Interviewer: An aspartate in a loop of our target, a DUF1893 domain-containing protein from Bacteroidales, sits among several side chains of the starting nanobody.

The target sequence is MMQELIDTLHIEQCSLVILHEGNIRTFNGHGVRRLYNLINEEPELFLDAKLAVKAVGRSAARMMVDGGVAEVYADIISQQAFDVLRDAGIVVKCEKKVDHQTFLNIWRKLGEMAEAVA

The nanobody binder starts as QVQLVESGGALVQPGGSLRLSCAASGFISSKSQSRWYRQAPGKEREWVAYINDSGSDTSYEDSVKGRFTISRDDARNTVYLQMNSLKPEDTAVYYCAKYWLSSSGRVVVSWGQGTQVTVSS

Modelled complex:
Amino acid sequence: MMQELIDTLHIEQCSLVILHEGNIRTFNGHGVRRLYNLINEEPELFLDAKLAVKAVGRSAARMMVDGGVAEVYADIISQQAFDVLRDAGIVVKCEKKVDHQTFLNIWRKLGEMAEAVA
Amino acid sequence: QVQLVESGGALVQPGGSLRLSCAASGFISSKSQSRWYRQAPGKEREWVAYINDSGSDTSYEDSVKGRFTISRDDARNTVYLQMNSLKPEDTAVYYCAKYWLSSSGRVVVSWGQGTQVTVSS
């Protein structure tokens, strides 16, 4: 199940894949801003959801906890975000876990790249 | 408003079993999820178990996997934690929590008051 979301994340080249009530939806854009908009507009999408995400920082992790997310995979996750998810009882897996400063550098580059393409 | 009341905590010997209950009053949607947490004296609260809205998906913290089972009975608005092969390390106040979608369109969480489990020889 999670492997299907991970495959979708990479094949579709999207930034966020959500499985909720058996339905898979994909989204582009930057994680924190996209998650913030979705939580405000479609909060039910996150309850018991499983997520595959390109990058997860502390703010995104807290949104996932508050939204009742059940499981998260991240290509890149900060140590702080990983601890937030694990301590809250969200199953978390990742390709690469990095320190805070490294994550901020990656996050800035992801934001700049996404804005340039859009 | 949802109110949660835990019960079933007791003093038991190592190797014993207990079943904790988390009864909810008020509106409980089938789209609510439940979790159990525990907090030992002097430690931070830690997650124990999770069950989704339908009961089709569960997960457990590594130290309780194979010994604890979370389940739900929606007709009674109750979530259970069956605890087997109890160890002194399981001694804690156990809390249940429920996440659901409020009428304002936000996901909210309610907590119970806790029930004490003591495992000692």

How should we read the comparisons?

Designer: Every structure and outcome here is computed rather than measured. Each design is compared with the parent, meaning the best binder so far. Numbering runs sequentially along each chain, not by an antibody scheme.

Interviewer: In the binder's CDR1, Lys31 forms a salt bridge with target Glu21. Does Lys31Glu undermine what the parent does well?

Designer: Yes, predicted binding is far worse, and no reliable pose emerges. Reversing the charge probably turns attraction to Glu21 into repulsion.

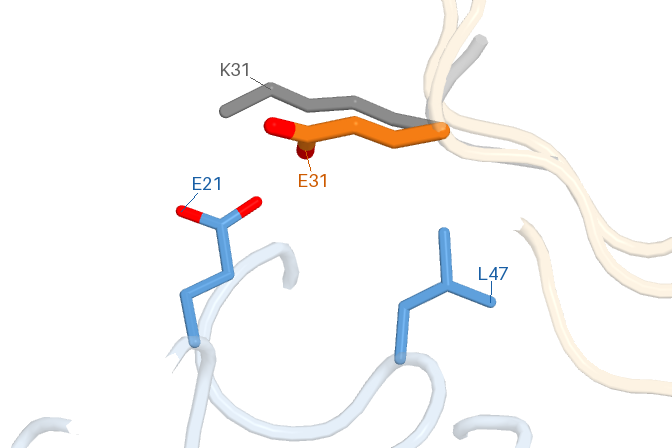
Lys31Glu is shown near target Glu21 and Leu47, with the old side chain gray, the new one orange and target residues blue. The close-ups each come from a single predicted structure, whose polar contacts are dashed; only those that persist from model to model count as bonds in the text.

Interviewer: Tyr50, in CDR2, hydrogen-bonds to target Asp48 and rests against Ala70. Does Tyr50Phe hurt binding?

Designer: Yes, it hurts predicted binding badly, leaving the binder's placement uncertain. Phenylalanine keeps the ring and lacks only the hydroxyl, which suggests that the bond to Asp48 matters.

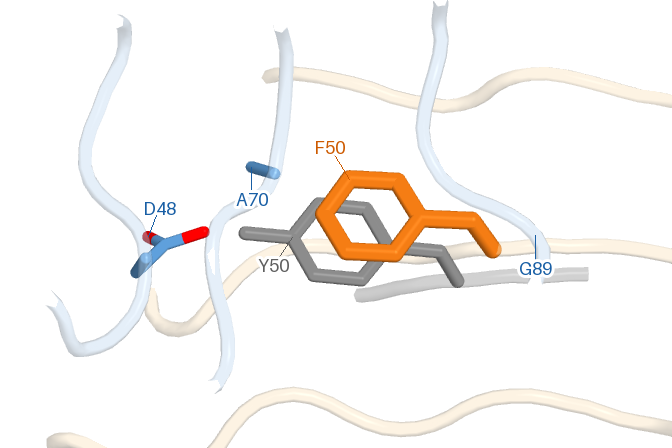
Tyr50Phe is shown with target Asp48, Ala70 and Gly89.

Interviewer: Arg35 in CDR1 hydrogen-bonds to the target backbone at Val69, Ala88 and Gly89, while Asp57 in CDR2 pairs with target Lys50. Is Arg35Phe/Asp57Glu an upgrade?

Designer: No, it is a large predicted downgrade, with no dependable pose. Glutamate keeps the negative charge, whereas phenylalanine cannot replace arginine's hydrogen bonds. I suspect position 35, though the pair doesn't isolate it.

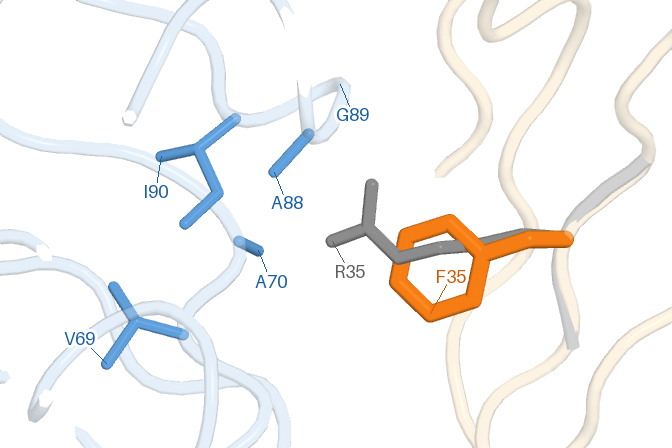
Arg35Phe is laid onto the parent's pose beside target Val69, Ala88 and Gly89.

Interviewer: Ile28Thr/Lys31Ser changes a CDR1 isoleucine with no consistent contact and the lysine facing target Glu21. Does that undermine the parent?

Designer: Yes, severely, in the prediction, and the complex is uncertain. Serine is short and uncharged, so losing the salt bridge is a plausible cause, although Ile28Thr may contribute.

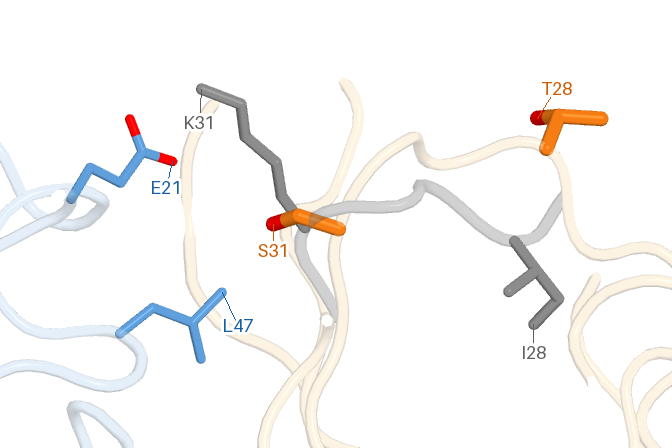
Ile28Thr/Lys31Ser is shown with target Glu21 and Leu47.

Interviewer: Tyr50Phe/Ser59Ile removes the hydroxyl bonded to target Asp48 and replaces a CDR2 serine that grazes target Val91. Does it hurt?

Designer: Yes, predicted binding is worse, so the starting binder remains the parent. The drop is smaller than with Tyr50Phe alone. Isoleucine might compensate by reaching Val91, but there is no trustworthy pose to show that.

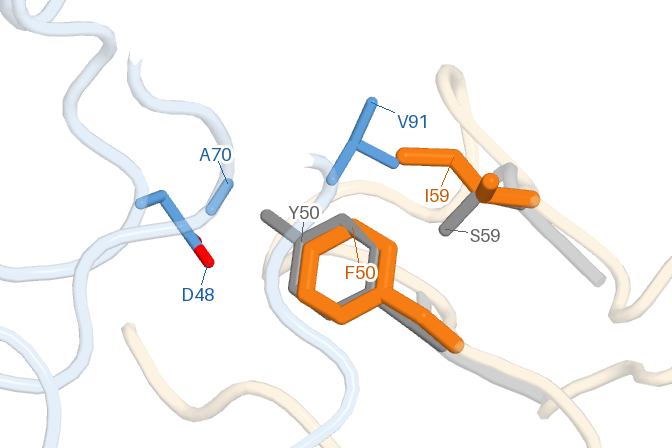
Tyr50Phe/Ser59Ile is shown with target Asp48, Ala70 and Val91.

Interviewer: Gln33 in CDR1 lies against target Leu47 and Gly68, hydrogen-bonding to Asp48 and the Gly68 backbone. Asp53 in CDR2 bonds through its backbone to target Asp48, with its charge near both Asp48 and Glu21. Is Gln33Thr/Asp53Thr an upgrade?

Designer: Yes, it is a predicted upgrade and becomes the parent. Both threonines sit against target Asp48, which gains a hydrogen bond from binder Asn52. Binder Tyr37 and Val107 add packing against target Ala88 and Leu47, respectively. Relieving repulsion at position 53 may outweigh losing glutamine's bonds, but neither substitution appears alone.

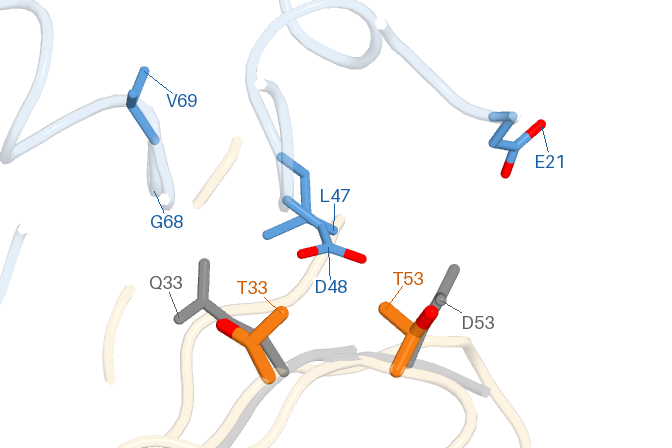
Gln33Thr/Asp53Thr is shown with target Glu21, Leu47, Asp48 and Gly68.

Interviewer: Ser102 in CDR3 has no lasting contact with the target. Does Ser102Asp undermine the new parent?

Designer: No, it keeps pace in the prediction, and it isn't carried forward. Aspartate finds no steady partner either, which is probably why the added charge matters little.

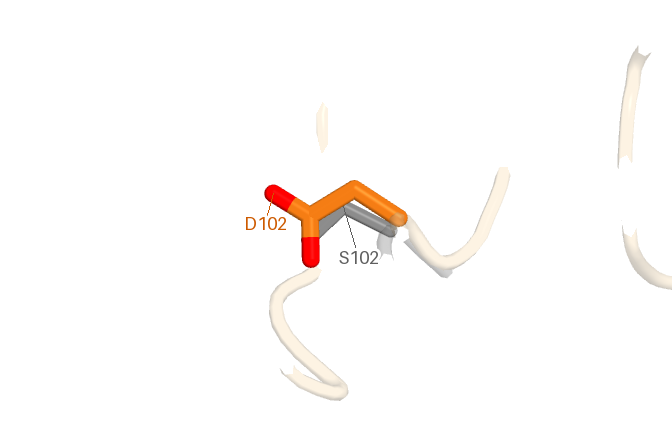
Ser102Asp is shown with no target residue close enough to draw.

Interviewer: Tyr99, also in CDR3, leans on target Gly68. Does Tyr99His hurt binding?

Designer: No, it helps predicted binding and joins the parent. Histidine keeps the Gly68 contact and adds a hydrogen bond to the target backbone at Val65, while binder Arg35 gains packing against target Gly89. The smaller ring seems to put a donor where the backbone can accept it.

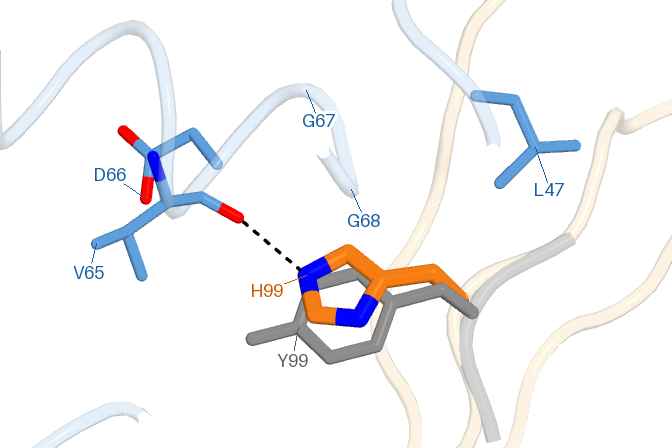
Tyr99His is shown with target Val65, Asp66, Gly67 and Gly68.

Interviewer: Binder Thr33 touches target Asp48, and binder Tyr50 meets both Asp48 and Ala70. Is Thr33Tyr/Tyr50Glu an upgrade?

Designer: No, it is a steep computed downgrade without a convincing pose. Glutamate would bring negative charge beside Asp48, and tyrosine may crowd position 33. Either could be responsible.

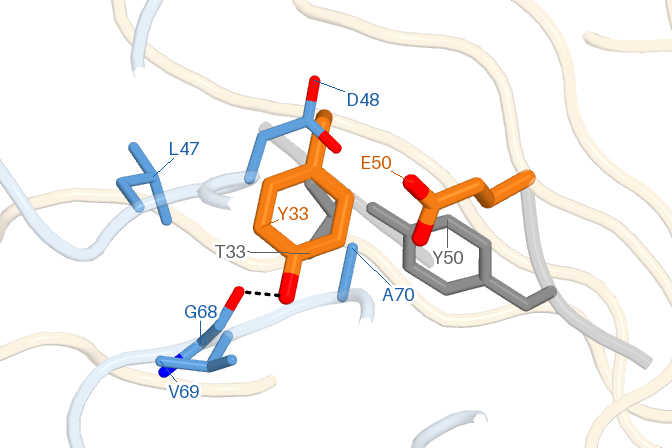
Thr33Tyr/Tyr50Glu is shown with target Leu47, Asp48, Gly68 and Ala70.

Interviewer: Binder Asp57 now only brushes target Lys50, while binder His99 contacts target Val65 and Gly68. Does Asp57Trp/His99Tyr undermine the parent?

Designer: Yes, modelled binding is worse. Tryptophan reaches target Val91 and tyrosine still touches Gly68, but the Val65 bond disappears. Binder Arg35 also loses its hold on target Gly89, and binder Asn52 its bond to target Asp48. That fits the earlier preference for histidine, though tryptophan's own effect is unclear.

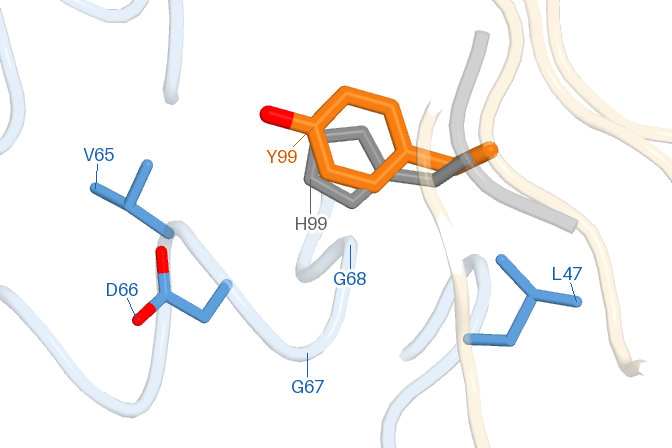
His99Tyr is shown with target Leu47, Val65 and Gly68.

Interviewer: Lys31Tyr/His99Arg replaces the binder's partners for target Glu21 and the Val65 backbone. Does it hurt?

Designer: Yes, predicted binding falls sharply, and the binder can't be placed reliably. Tyrosine cannot make the salt bridge, and arginine may fit poorly where histidine sits.

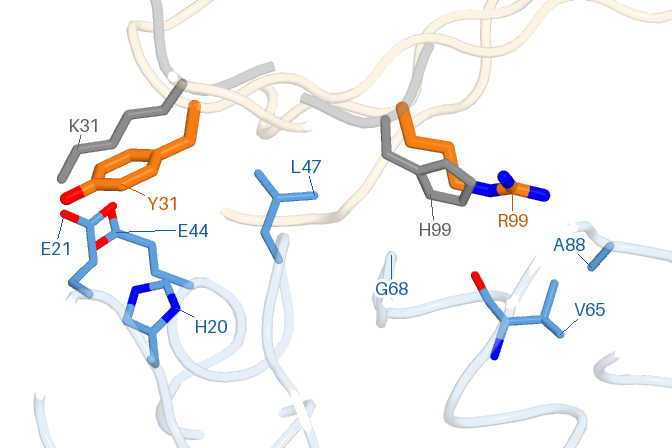
Lys31Tyr/His99Arg is shown with target Glu21, Leu47, Val65 and Gly68.

Interviewer: In CDR2, Tyr50 and Asn52 both hydrogen-bond to target Asp48, and the tyrosine also covers Ala70. Is Tyr50Ala/Asn52His an upgrade?

Designer: No, it is a major predicted downgrade, with no clear pose. Alanine removes both ring and hydroxyl. Since losing the hydroxyl alone is costly, that may be enough, whatever histidine does.

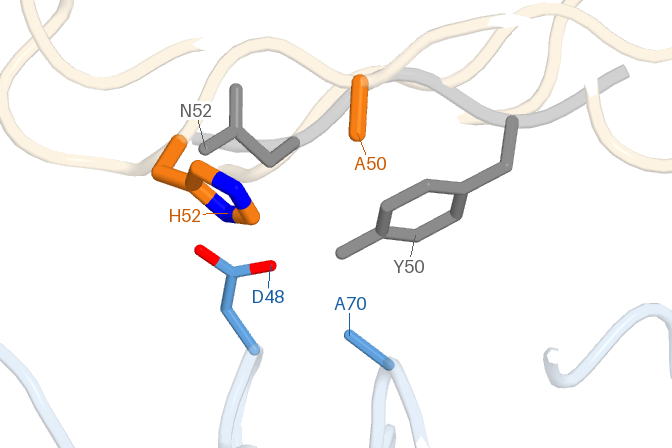
Tyr50Ala/Asn52His is shown with target Asp48 and Ala70.

Interviewer: His99Arg by itself replaces the ring that bonds to target Val65 and rests on Gly68. Does it undermine the parent?

Designer: Yes, expected binding is far worse, and the pose is uncertain. Arginine can donate hydrogen bonds, so its length or charge is the likelier problem. It could also account for the result with Lys31Tyr/His99Arg, which therefore says little about position 31.

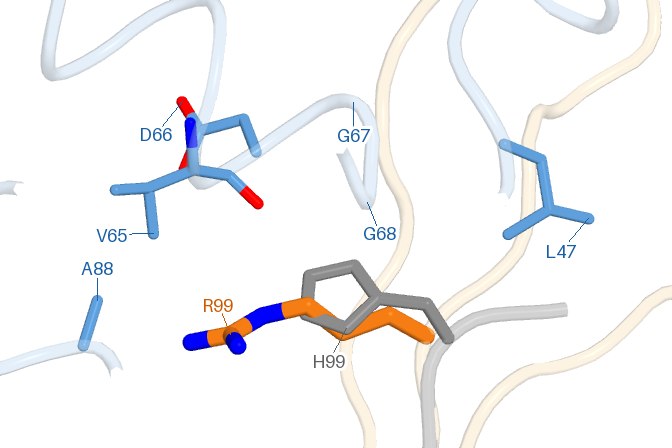
His99Arg is laid onto the parent's pose near target Val65, Gly68 and Ala88.

Interviewer: In CDR3, Trp100 skims target Leu47 and Arg106 skims target Pro43. Does Trp100Pro/Arg106Ser hurt?

Designer: Yes, it greatly hurts predicted binding. Neither new residue holds a contact. Binder Thr53 gains a backbone bond to target Asp48, but binder Asn52 loses its bond there, and binder Arg35 lets go of target Gly89. The faint original contacts don't explain so large a drop; proline may reshape the loop beside His99.

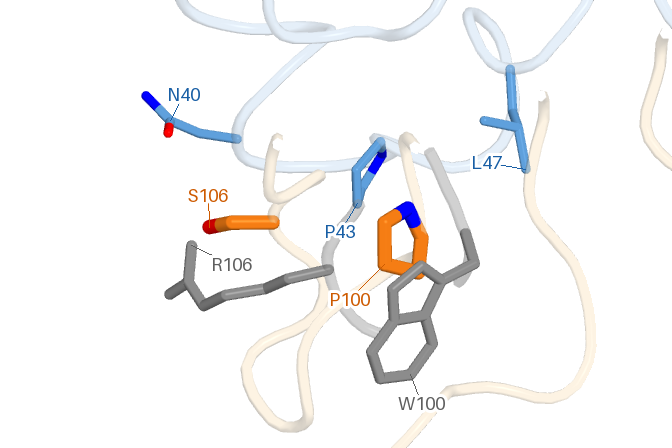
Trp100Pro/Arg106Ser is shown with target Asn40, Pro43 and Leu47.

Interviewer: Binder Arg35 bonds to the target backbone at Val69, Ala88 and Gly89, and lies against that glycine. Is Arg35Ile an upgrade?

Designer: No, it is a large predicted downgrade with no credible pose. Isoleucine is shorter and has no side-chain donor, so it presumably leaves those backbone carbonyls without their partner.

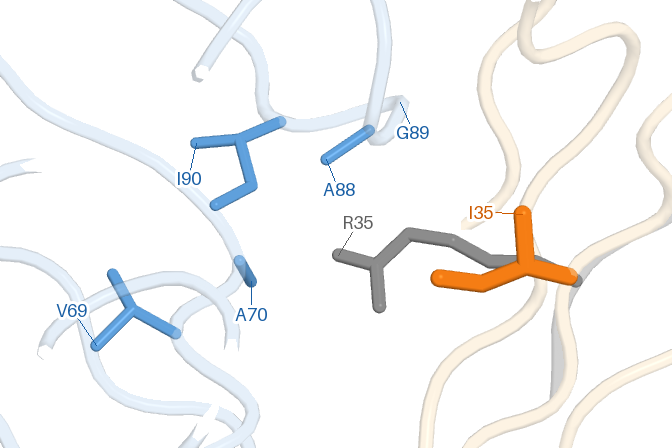
Arg35Ile is shown with target Val69, Ala88 and Gly89.

Interviewer: Arg35Lys/Val107Thr changes that same arginine and a CDR3 valine nestled against target Leu47 and Gly67. Does it undermine the parent?

Designer: Yes, computed binding is far worse, and the arrangement is unresolved. Lysine keeps the charge but lacks arginine's flat, branching set of donors, so charge alone may not suffice. Threonine could also spoil a nonpolar contact.

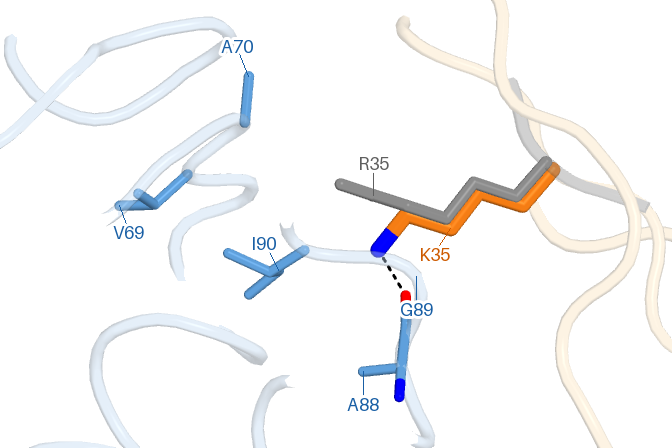
Arg35Lys is shown with target Val69, Ala88 and Gly89.

Interviewer: Lys31Asn/Arg35Leu replaces the binder's links to target Glu21 and to that backbone patch. Does it hurt?

Designer: Yes, heavily, by prediction, and no dependable complex emerges. Asparagine has no charge for the salt bridge, and leucine's side chain has no donors, so both losses may contribute.

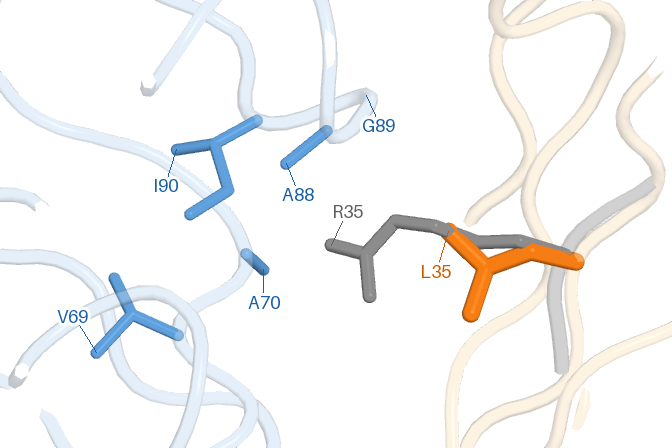
Arg35Leu is laid onto the parent's pose beside target Val69, Ala88 and Gly89.

Interviewer: Binder Thr33 rests on target Asp48, and binder Ser59 hardly reaches target Val91. Is Thr33Gln/Ser59Val an upgrade?

Designer: Yes, it is a predicted upgrade, and both substitutions are kept. Glutamine regains its packing against target Leu47 and Gly68 and its bonds to Asp48 and the Gly68 backbone. Valine settles against Val91. Binder Thr53 adds contact with Leu47 and a backbone bond to Asp48, while binder Asn52 loses its Asp48 bond. Restored polar contacts and new nonpolar packing may both help.

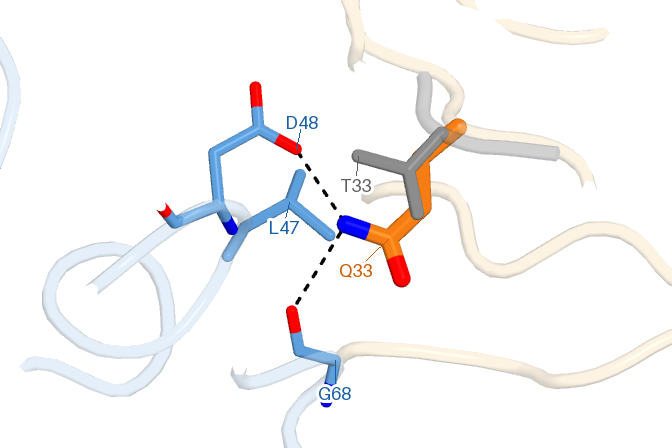
Thr33Gln is shown with target Leu47, Asp48 and Gly68.

Interviewer: Which design is best overall?

Designer: That one, which differs from the start by Asp53Thr/Ser59Val/Tyr99His. Its predicted binding is far better than the starting binder's, and its interface is modelled with confidence.

Its sequence is QVQLVESGGALVQPGGSLRLSCAASGFISSKSQSRWYRQAPGKEREWVAYINTSGSDTVYEDSVKGRFTISRDDARNTVYLQMNSLKPEDTAVYYCAKHWLSSSGRVVVSWGQGTQVTVSS

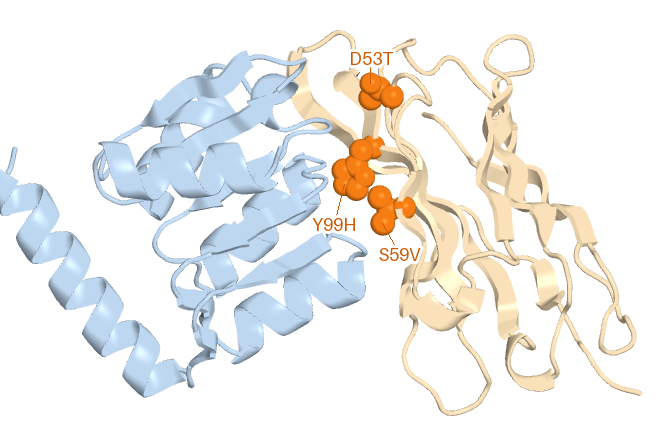
The whole final complex shows the target in pale blue and the binder in pale orange, with side chains that differ from the start as orange spheres.

Interviewer: What does this target want from a binder?

Designer: The predictions favor well-placed hydrogen-bond donors. Single substitutions make the clearest case for four binder residues: Arg35 for the target backbone at Val69 and Gly89, Tyr50 with its hydroxyl for Asp48, compact His99 for the Val65 backbone, and positive Lys31 for Glu21.

Paired substitutions give softer support to binder Gln33 and neutral Thr53 around target Asp48, and to a nonpolar residue such as binder Val59 against target Val91. Around these, framework Tyr37 and Trp47 cover target Ala88 and Gly89, while CDR3 Leu101 meets target Glu44 and CDR3 Val107 meets target Leu47 and Gly67.

The predictions argue against acidic side chains near target Glu21 or Asp48, hydrophobic replacements for binder Arg35, arginine at binder position 99 and, less certainly, proline at position 100.